Antibody replacements against a Zf-HC2 domain-containing protein

The antibody covers a mostly helical surface on its target, a Zf-HC2 domain-containing protein from Burkholderiaceae. Alanines and larger hydrophobic residues share this surface with charged side chains.

Target sequence: MSGEMLTCREIHRLIVERLDRTLSTEEESYVAQHIATCAGCLVFCEQMAAIRKACEALKEGRVHWDDTK

Starting antibody Fv: VH: QVQLQQSGPRLVRPSQTLSLTCAISGDSSPGIIVILSWIRQSPSRGLEWLGRTPYSGSGLNDYAVSVKSRITVNPDTSRNQFTLQLNSVTPEDTALYYCARSDYDLREDTFGYFKYWGQGTLVTVSS VL: QSALTQPASVSGSPGQSITISCTGTSSAVSGYGFVNWYQQHPDKAPKVLLYEDSKRASGVSSRFSGSKSGNTASLTISGLQAEDQADYHCSSLGLSGVHVFGGGTKLTVL

Predicted structure:
Amino acid sequence: MSGEMLTCREIHRLIVERLDRTLSTEEESYVAQHIATCAGCLVFCEQMAAIRKACEALKEGRVHWDDTK
Amino acid sequence: QVQLQQSGPRLVRPSQTLSLTCAISGDSSPGIIVILSWIRQSPSRGLEWLGRTPYSGSGLNDYAVSVKSRITVNPDTSRNQFTLQLNSVTPEDTALYYCARSDYDLREDTFGYFKYWGQGTLVTVSS
Amino acid sequence: QSALTQPASVSGSPGQSITISCTGTSSAVSGYGFVNWYQQHPDKAPKVLLYEDSKRASGVSSRFSGSKSGNTASLTISGLQAEDQADYHCSSLGLSGVHVFGGGTKLTVL
Repeated sequence: MSGEMLTCREIHRLIVERLDRTLSTEEESYVAQHIATCAGCLVFCEQMAAIRKACEALKEGRVHWDDTK
Repeated sequence: QVQLQQSGPRLVRPSQTLSLTCAISGDSSPGIIVILSWIRQSPSRGLEWLGRTPYSGSGLNDYAVSVKSRITVNPDTSRNQFTLQLNSVTPEDTALYYCARSDYDLREDTFGYFKYWGQGTLVTVSS
Repeated sequence: QSALTQPASVSGSPGQSITISCTGTSSAVSGYGFVNWYQQHPDKAPKVLLYEDSKRASGVSSRFSGSKSGNTASLTISGLQAEDQADYHCSSLGLSGVHVFGGGTKLTVL
């Protein structure tokens, strides 16, 4: 496993891709290394994780969204 | 085993800077992002989150709006600790101060709660 | 004051179930904001009970359960015991990385 740091843009791309797929262990390690040093990327990762969890709840019928708001 | 041990003065005069230190022990795991916060508690305001920093970070911190003009939270990884500095204190800053740790676990995708707490430091601001 | 509102106190007898509410704005409770719950005994730091509305922290009894509907999260304690007498706090993490706490609820076991 490489210890190279990815750019902020590359990390944001991986964080968004987590909405649609499971990242590899290597990709998770890159994300973890980067957001440990960048509070802005931490907030972005939290936001995207919350969206992913809401999407999962909606697909399973646990939550009904009302997008008229 | 994760432990948070606090130190710092218990009495601070108005207009001075309140400085507290939290020593961190225990290992972290790969895939865990350690996030460190300061939280205070008073009878009038209850629990109040003040700010956070990633432990390994030199990045941007998040601060509560009510204190963001006066607060700094800094990690010091060479000493396994992090600090709170709150400038220009008034008696309304009198409170029991806690340091706390939350973990963002990328594998479980869990985050946003304070799993570990320091013992608390009661700080009085008065003449 | 707090964006999350809790009752100041609740009471119950041993063996009963009680519920503590935590009500906020839609962004604090129903939207992005997951609600966490903490128990605090006198002279001790808070201890996490529930996170992400209803998930129990490690070692927490199944007597503690959580739910959320609309802008209100609820902590339910079933089979109330004397040692449950404590303060209870809800909290959430907002979209900007800012944590907020409710005002706290004192539970008395009669």

All structures and binding effects described here are computed, and none has been measured. Antibody residues are marked heavy or light, and numbering runs sequentially along each chain. Each design is compared with the working design, the best one so far.

Design 1. Problem: Heavy R52, in CDR-H2, forms a salt bridge with target E46. What does heavy R52N do? Solution: The replacement is predicted to be severely damaging and is dropped. No reliable pose emerges, but short, neutral asparagine probably cannot stand in for the charge pair.

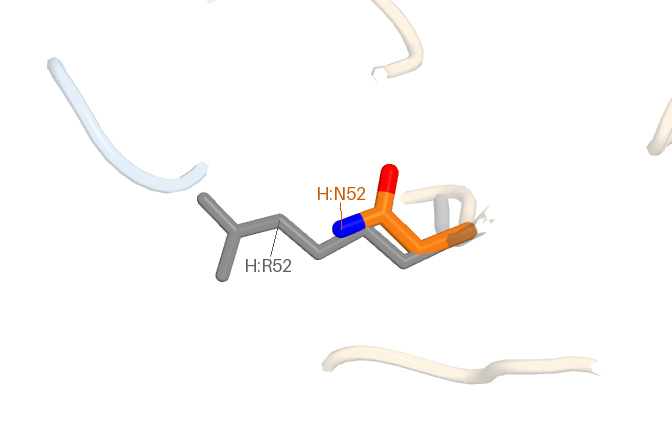
Heavy R52N is overlaid with the old side chain gray and the new orange; target residues, blue in other close-ups, are too distant to appear. Only one of the repeated predictions is pictured each time, with dashes for its possible hydrogen bonds; the text goes by what most predictions agree on, which may be fewer bonds.

Design 2. Problem: Heavy G57, in CDR-H2, shares a backbone hydrogen bond with target A36. How does heavy G57V fare? Solution: It is predicted to be tolerated, with no gain, so glycine stays. Valine has no steady contact, and heavy I33 and P54 lose target A36 and A39, respectively. New packing of heavy L60 against target C38 and A39 may compensate.

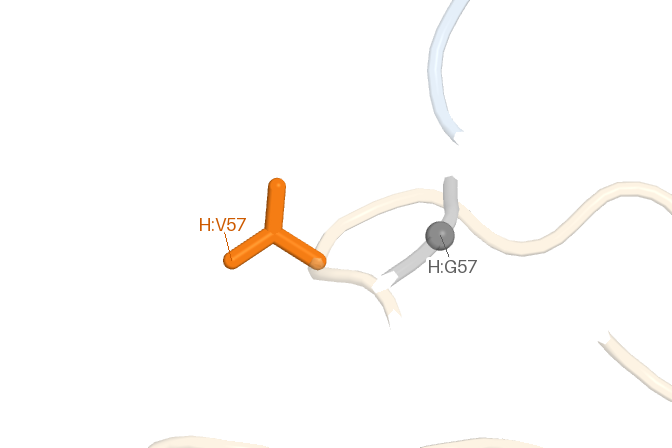
Heavy G57V is shown with the old binder laid over the new pose and no target residue in range.

Design 3. Problem: Heavy D109, in CDR-H3, forms salt bridges with target R18 and R52, touches A49 and makes a backbone hydrogen bond to K53. Light Y32, in CDR-L1, rests against target E46, Q47 and A50. What follows from heavy D109N with light Y32W? Solution: The pair is predicted to be damaging and is set aside. The pose is too uncertain to read. Lost charge is a plausible cause, although the bulkier tryptophan could also contribute.

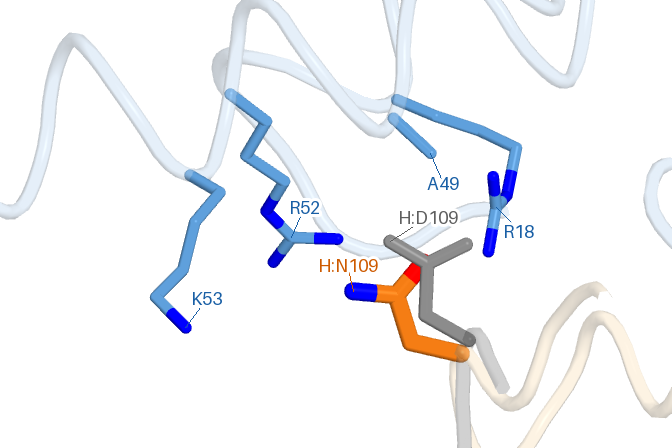
Heavy D109N appears with target R18, A49, R52 and K53.

Design 4. Problem: Heavy Y104, in CDR-H3, lies against target C45 and E46 and hydrogen-bonds to the C45 backbone. What happens when heavy Y104F removes its hydroxyl? Solution: This is predicted to be advantageous and joins the working design. Phenylalanine gives up the hydrogen bond, keeps both packing partners and adds target A49. Heavy D109 gains packing against target R52, heavy L60 replaces heavy P54 at target A39, and heavy I33 loses target A36. The site seems to suit a nonpolar ring.

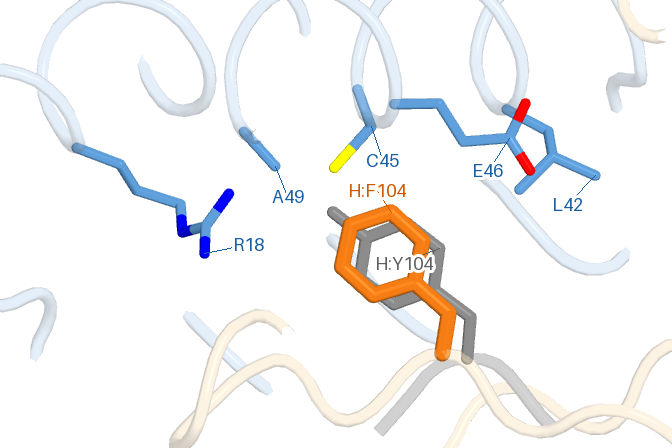
Heavy Y104F is drawn among target R18, L42, C45, E46 and A49.

Design 5. Problem: Heavy L106, in CDR-H3, touches target V31 and makes a backbone hydrogen bond to R18. What is the effect of heavy L106W? Solution: Leucine stays, because tryptophan is predicted to be damaging. It keeps the hydrogen bond and spreads across target R18, L23, E28, V31, A32, I35 and C45. Neighbors gain some contacts, but heavy F104 loses target A49 and light Y32 loses target E46, suggesting that the bulk disturbs nearby packing.

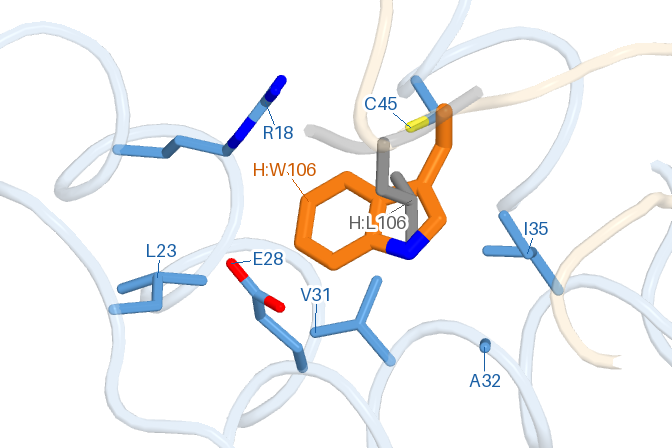
Target R18, L23, E28, V31, A32, I35 and C45 surround heavy L106W.

Design 6. Problem: Heavy R52 now touches target L42 while pairing with E46. How does heavy R52F compare? Solution: It is predicted to be highly damaging, so arginine remains. No dependable pose is available. Since polar and aromatic substitutes both fare badly, the positive charge probably matters.

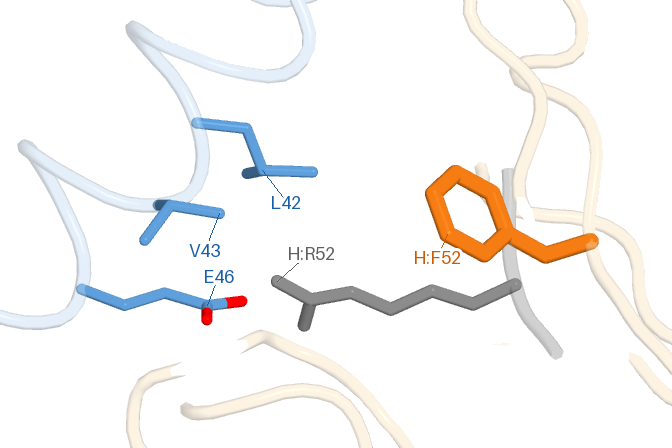
Heavy R52F is shown beside target L42, V43 and E46.

Design 7. Problem: Heavy Y55, in CDR-H2, has no consistent target contact. What does heavy Y55F change? Solution: Predicted to be tolerated, it leaves the ranking about level and is not kept. Heavy S56 gains packing and a hydrogen bond with target A36, but the ring still has no steady partner, which may make its hydroxyl dispensable.

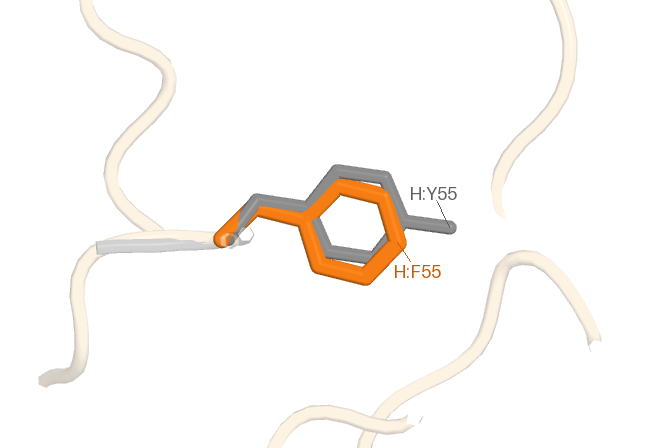
Heavy Y55F appears with no target residue near enough to draw.

Design 8. Problem: Heavy I33, in CDR-H1, contacts target A32 and I35, while heavy E108, in CDR-H3, grazes target K53. What comes of heavy I33V with heavy E108T? Solution: Together they are predicted to be advantageous, and both carry forward. Valine adds target A36, while threonine still only grazes K53. Heavy F104 gains target L42, though heavy L60 loses target A39 and heavy R107 loses its salt bridge with target E28. The smaller valine may fit the helix better, but neither replacement can be credited alone.

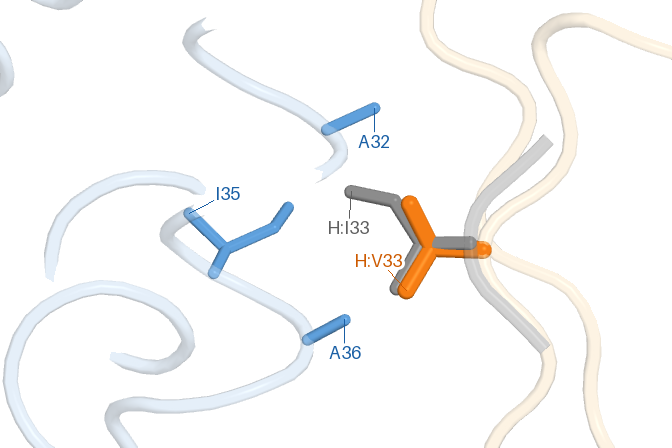
Heavy I33V is shown with target A32, I35 and A36.

Design 9. Problem: Heavy D109 still pairs with target R18 and R52 and contacts A49 and K53. What does heavy D109Q do? Solution: Glutamine is predicted to be severely damaging and is discarded. It contacts all four residues and hydrogen-bonds to target R18, but both salt bridges vanish, as does the bond from heavy L106 to R18. Neutral contacts apparently cannot replace a compact negative charge.

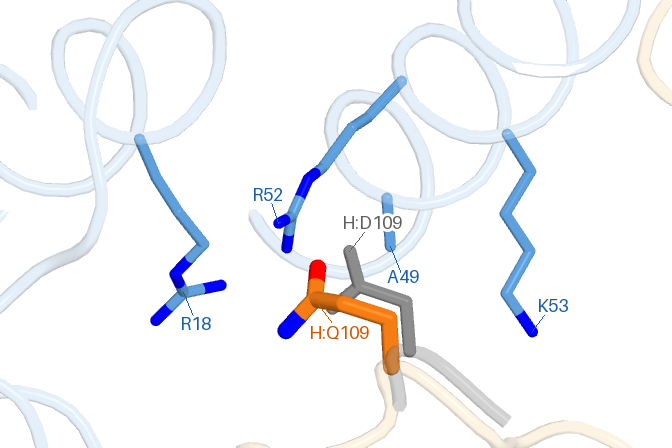
Heavy D109Q is drawn with target R18, A49, R52 and K53.

Design 10. Problem: Heavy G57 retains its backbone bond to target A36. How does heavy G57S fare? Solution: Serine is predicted to be tolerated, without benefit, and is not adopted. It makes no lasting contact, but heavy S56 bonds to the target A36 backbone and heavy L60 meets target A39. As with valine, neighbors seem to compensate.

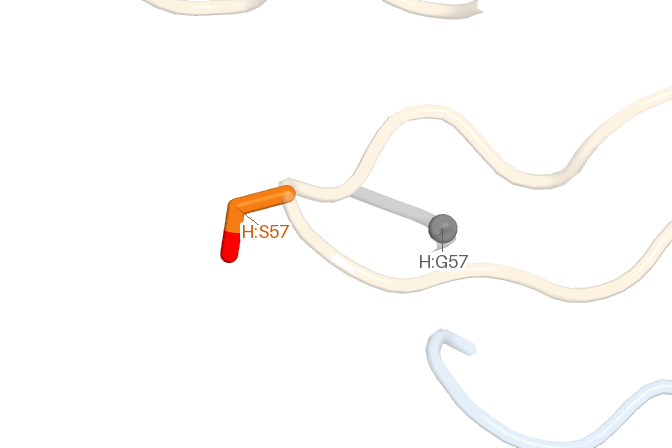
Heavy G57S is shown as an overlay of old binder and new pose, with no target residue in range.

Design 11. Problem: Heavy L60, in CDR-H2, only brushes target T37, C38 and A39. What results from heavy L60D? Solution: The replacement is predicted to be advantageous and enters the working design. Aspartate merely skims target A39, so its own contacts do not explain the gain. Heavy P54 now packs against target A39 and heavy S56 forms a backbone bond with target A36, so the loop may sit better.

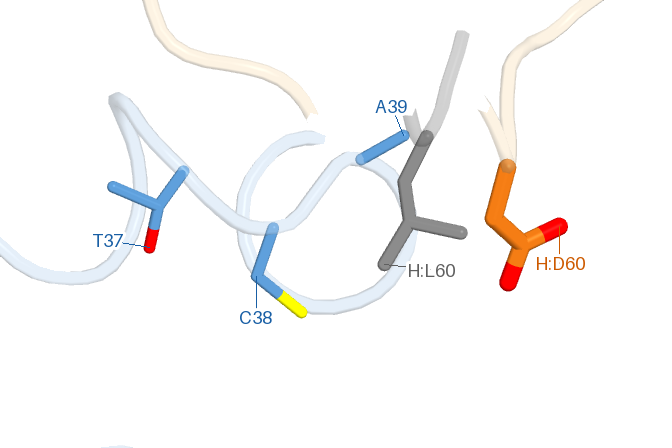
Heavy L60D appears beside target T37, C38 and A39.

Design 12. Problem: Heavy I35, in CDR-H1, touches target L42. Heavy S56, in CDR-H2, contacts target T37 and shares a backbone bond with A36. What about heavy I35V with heavy S56K? Solution: The pair is predicted to be tolerated, ranking about the same, and the working design stands. These contacts all persist, probably because valine remains hydrophobic and the backbone bond needs no particular side chain.

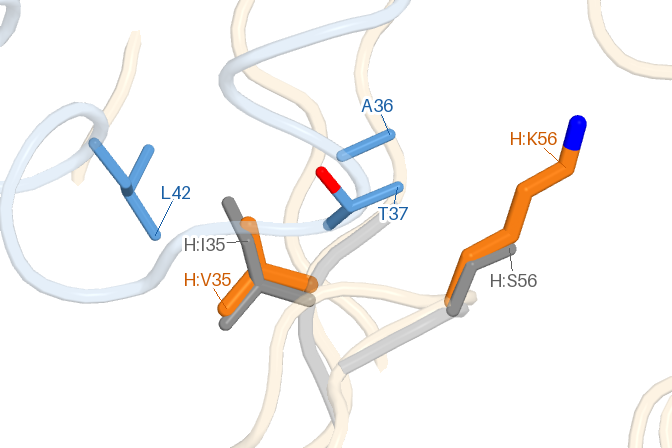
Heavy S56K and heavy I35V are shown with target A36, T37 and L42.

Design 13. Problem: Heavy I35 rests on target L42, whereas light D53, in CDR-L2, has no steady partner. How do heavy I35P and light D53V fare together? Solution: Neither is kept, as the combination is predicted to be strongly damaging. No trustworthy pose results. Proline may distort the backbone, but its effect cannot be separated from that of the light-chain replacement.

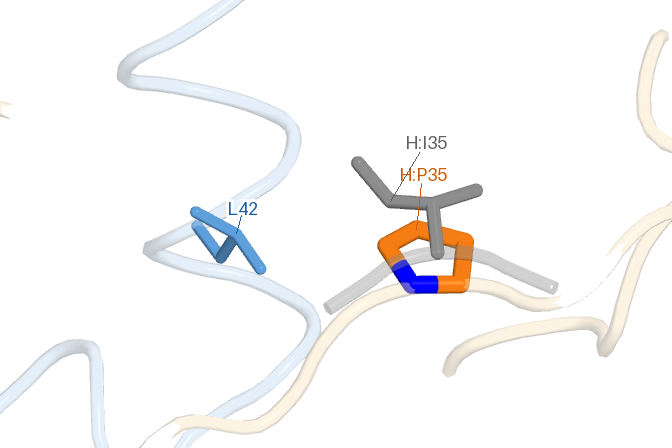
Heavy I35P is shown near target L42, with the old binder laid over the new pose.

Design 14. Problem: Light S96, in CDR-L3, just reaches target V43. What does light S96N do? Solution: It is predicted to be tolerated, with little change, and serine stays. Light F34 gains target A50, but asparagine remains at the fringe of target V43, where it probably contributes little.

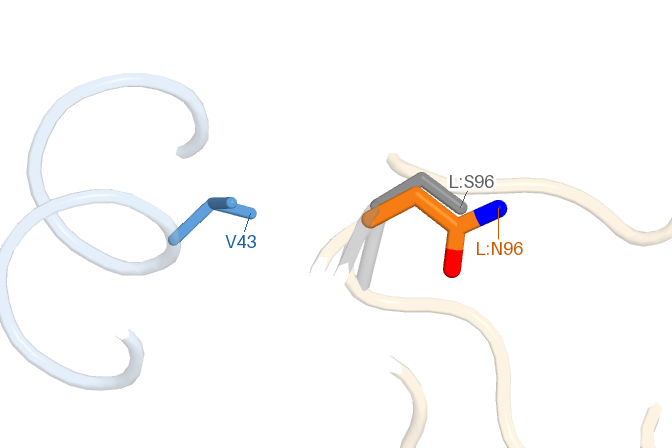
Light S96N is drawn beside target V43.

Design 15. Problem: Light Y32 now lies against target A50 and I51. What follows from light Y32S? Solution: Losing the ring is predicted to be tolerated but brings no advantage, so tyrosine remains. Serine has no steady contact, which suggests that this packing is dispensable.

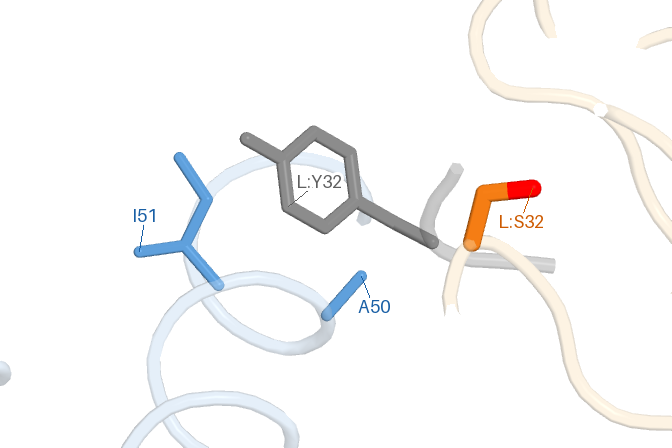
Light Y32S appears with target A50 and I51.

The best overall is design 11, carrying heavy I33V, L60D, Y104F and E108T. Its predicted binding ranks far above that of the start, with moderate confidence in the modelled interface.

Final sequence: VH: QVQLQQSGPRLVRPSQTLSLTCAISGDSSPGIVVILSWIRQSPSRGLEWLGRTPYSGSGDNDYAVSVKSRITVNPDTSRNQFTLQLNSVTPEDTALYYCARSDFDLRTDTFGYFKYWGQGTLVTVSS VL: QSALTQPASVSGSPGQSITISCTGTSSAVSGYGFVNWYQQHPDKAPKVLLYEDSKRASGVSSRFSGSKSGNTASLTISGLQAEDQADYHCSSLGLSGVHVFGGGTKLTVL

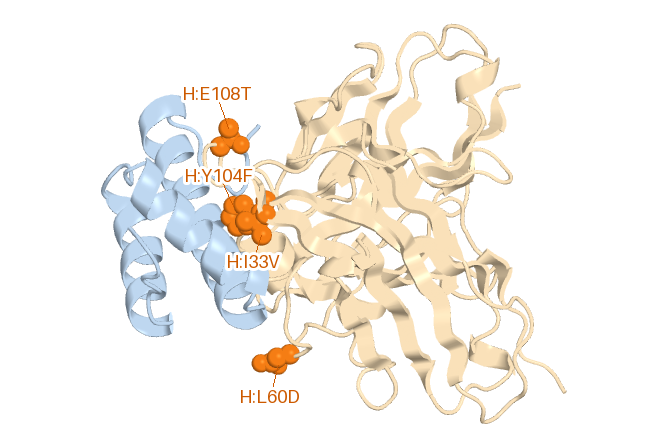
The final complex shows the target in pale blue, the antibody in pale orange and side chains that differ from the start as orange spheres.

The predictions favor two charged anchors: arginine at heavy 52 facing target E46, and aspartate at heavy 109 facing target R18 and R52. Around them, they favor fitted hydrophobic side chains, with phenylalanine at heavy 104 over target L42, C45, E46 and A49, and leucine at heavy 106 against target V31 and A32. Branched aliphatic residues suit heavy 33 and 35, although valine at heavy 33 is supported only alongside threonine at heavy 108.

CDR-H2 meets target A36 through its backbone, and aspartate is preferred to leucine at heavy 60. Heavy 55 to 57 and light 32 and 96 accept the replacements tried. The predictions argue against neutralizing either anchor, placing tryptophan at heavy 106, or combining proline at heavy 35 with valine at light 53.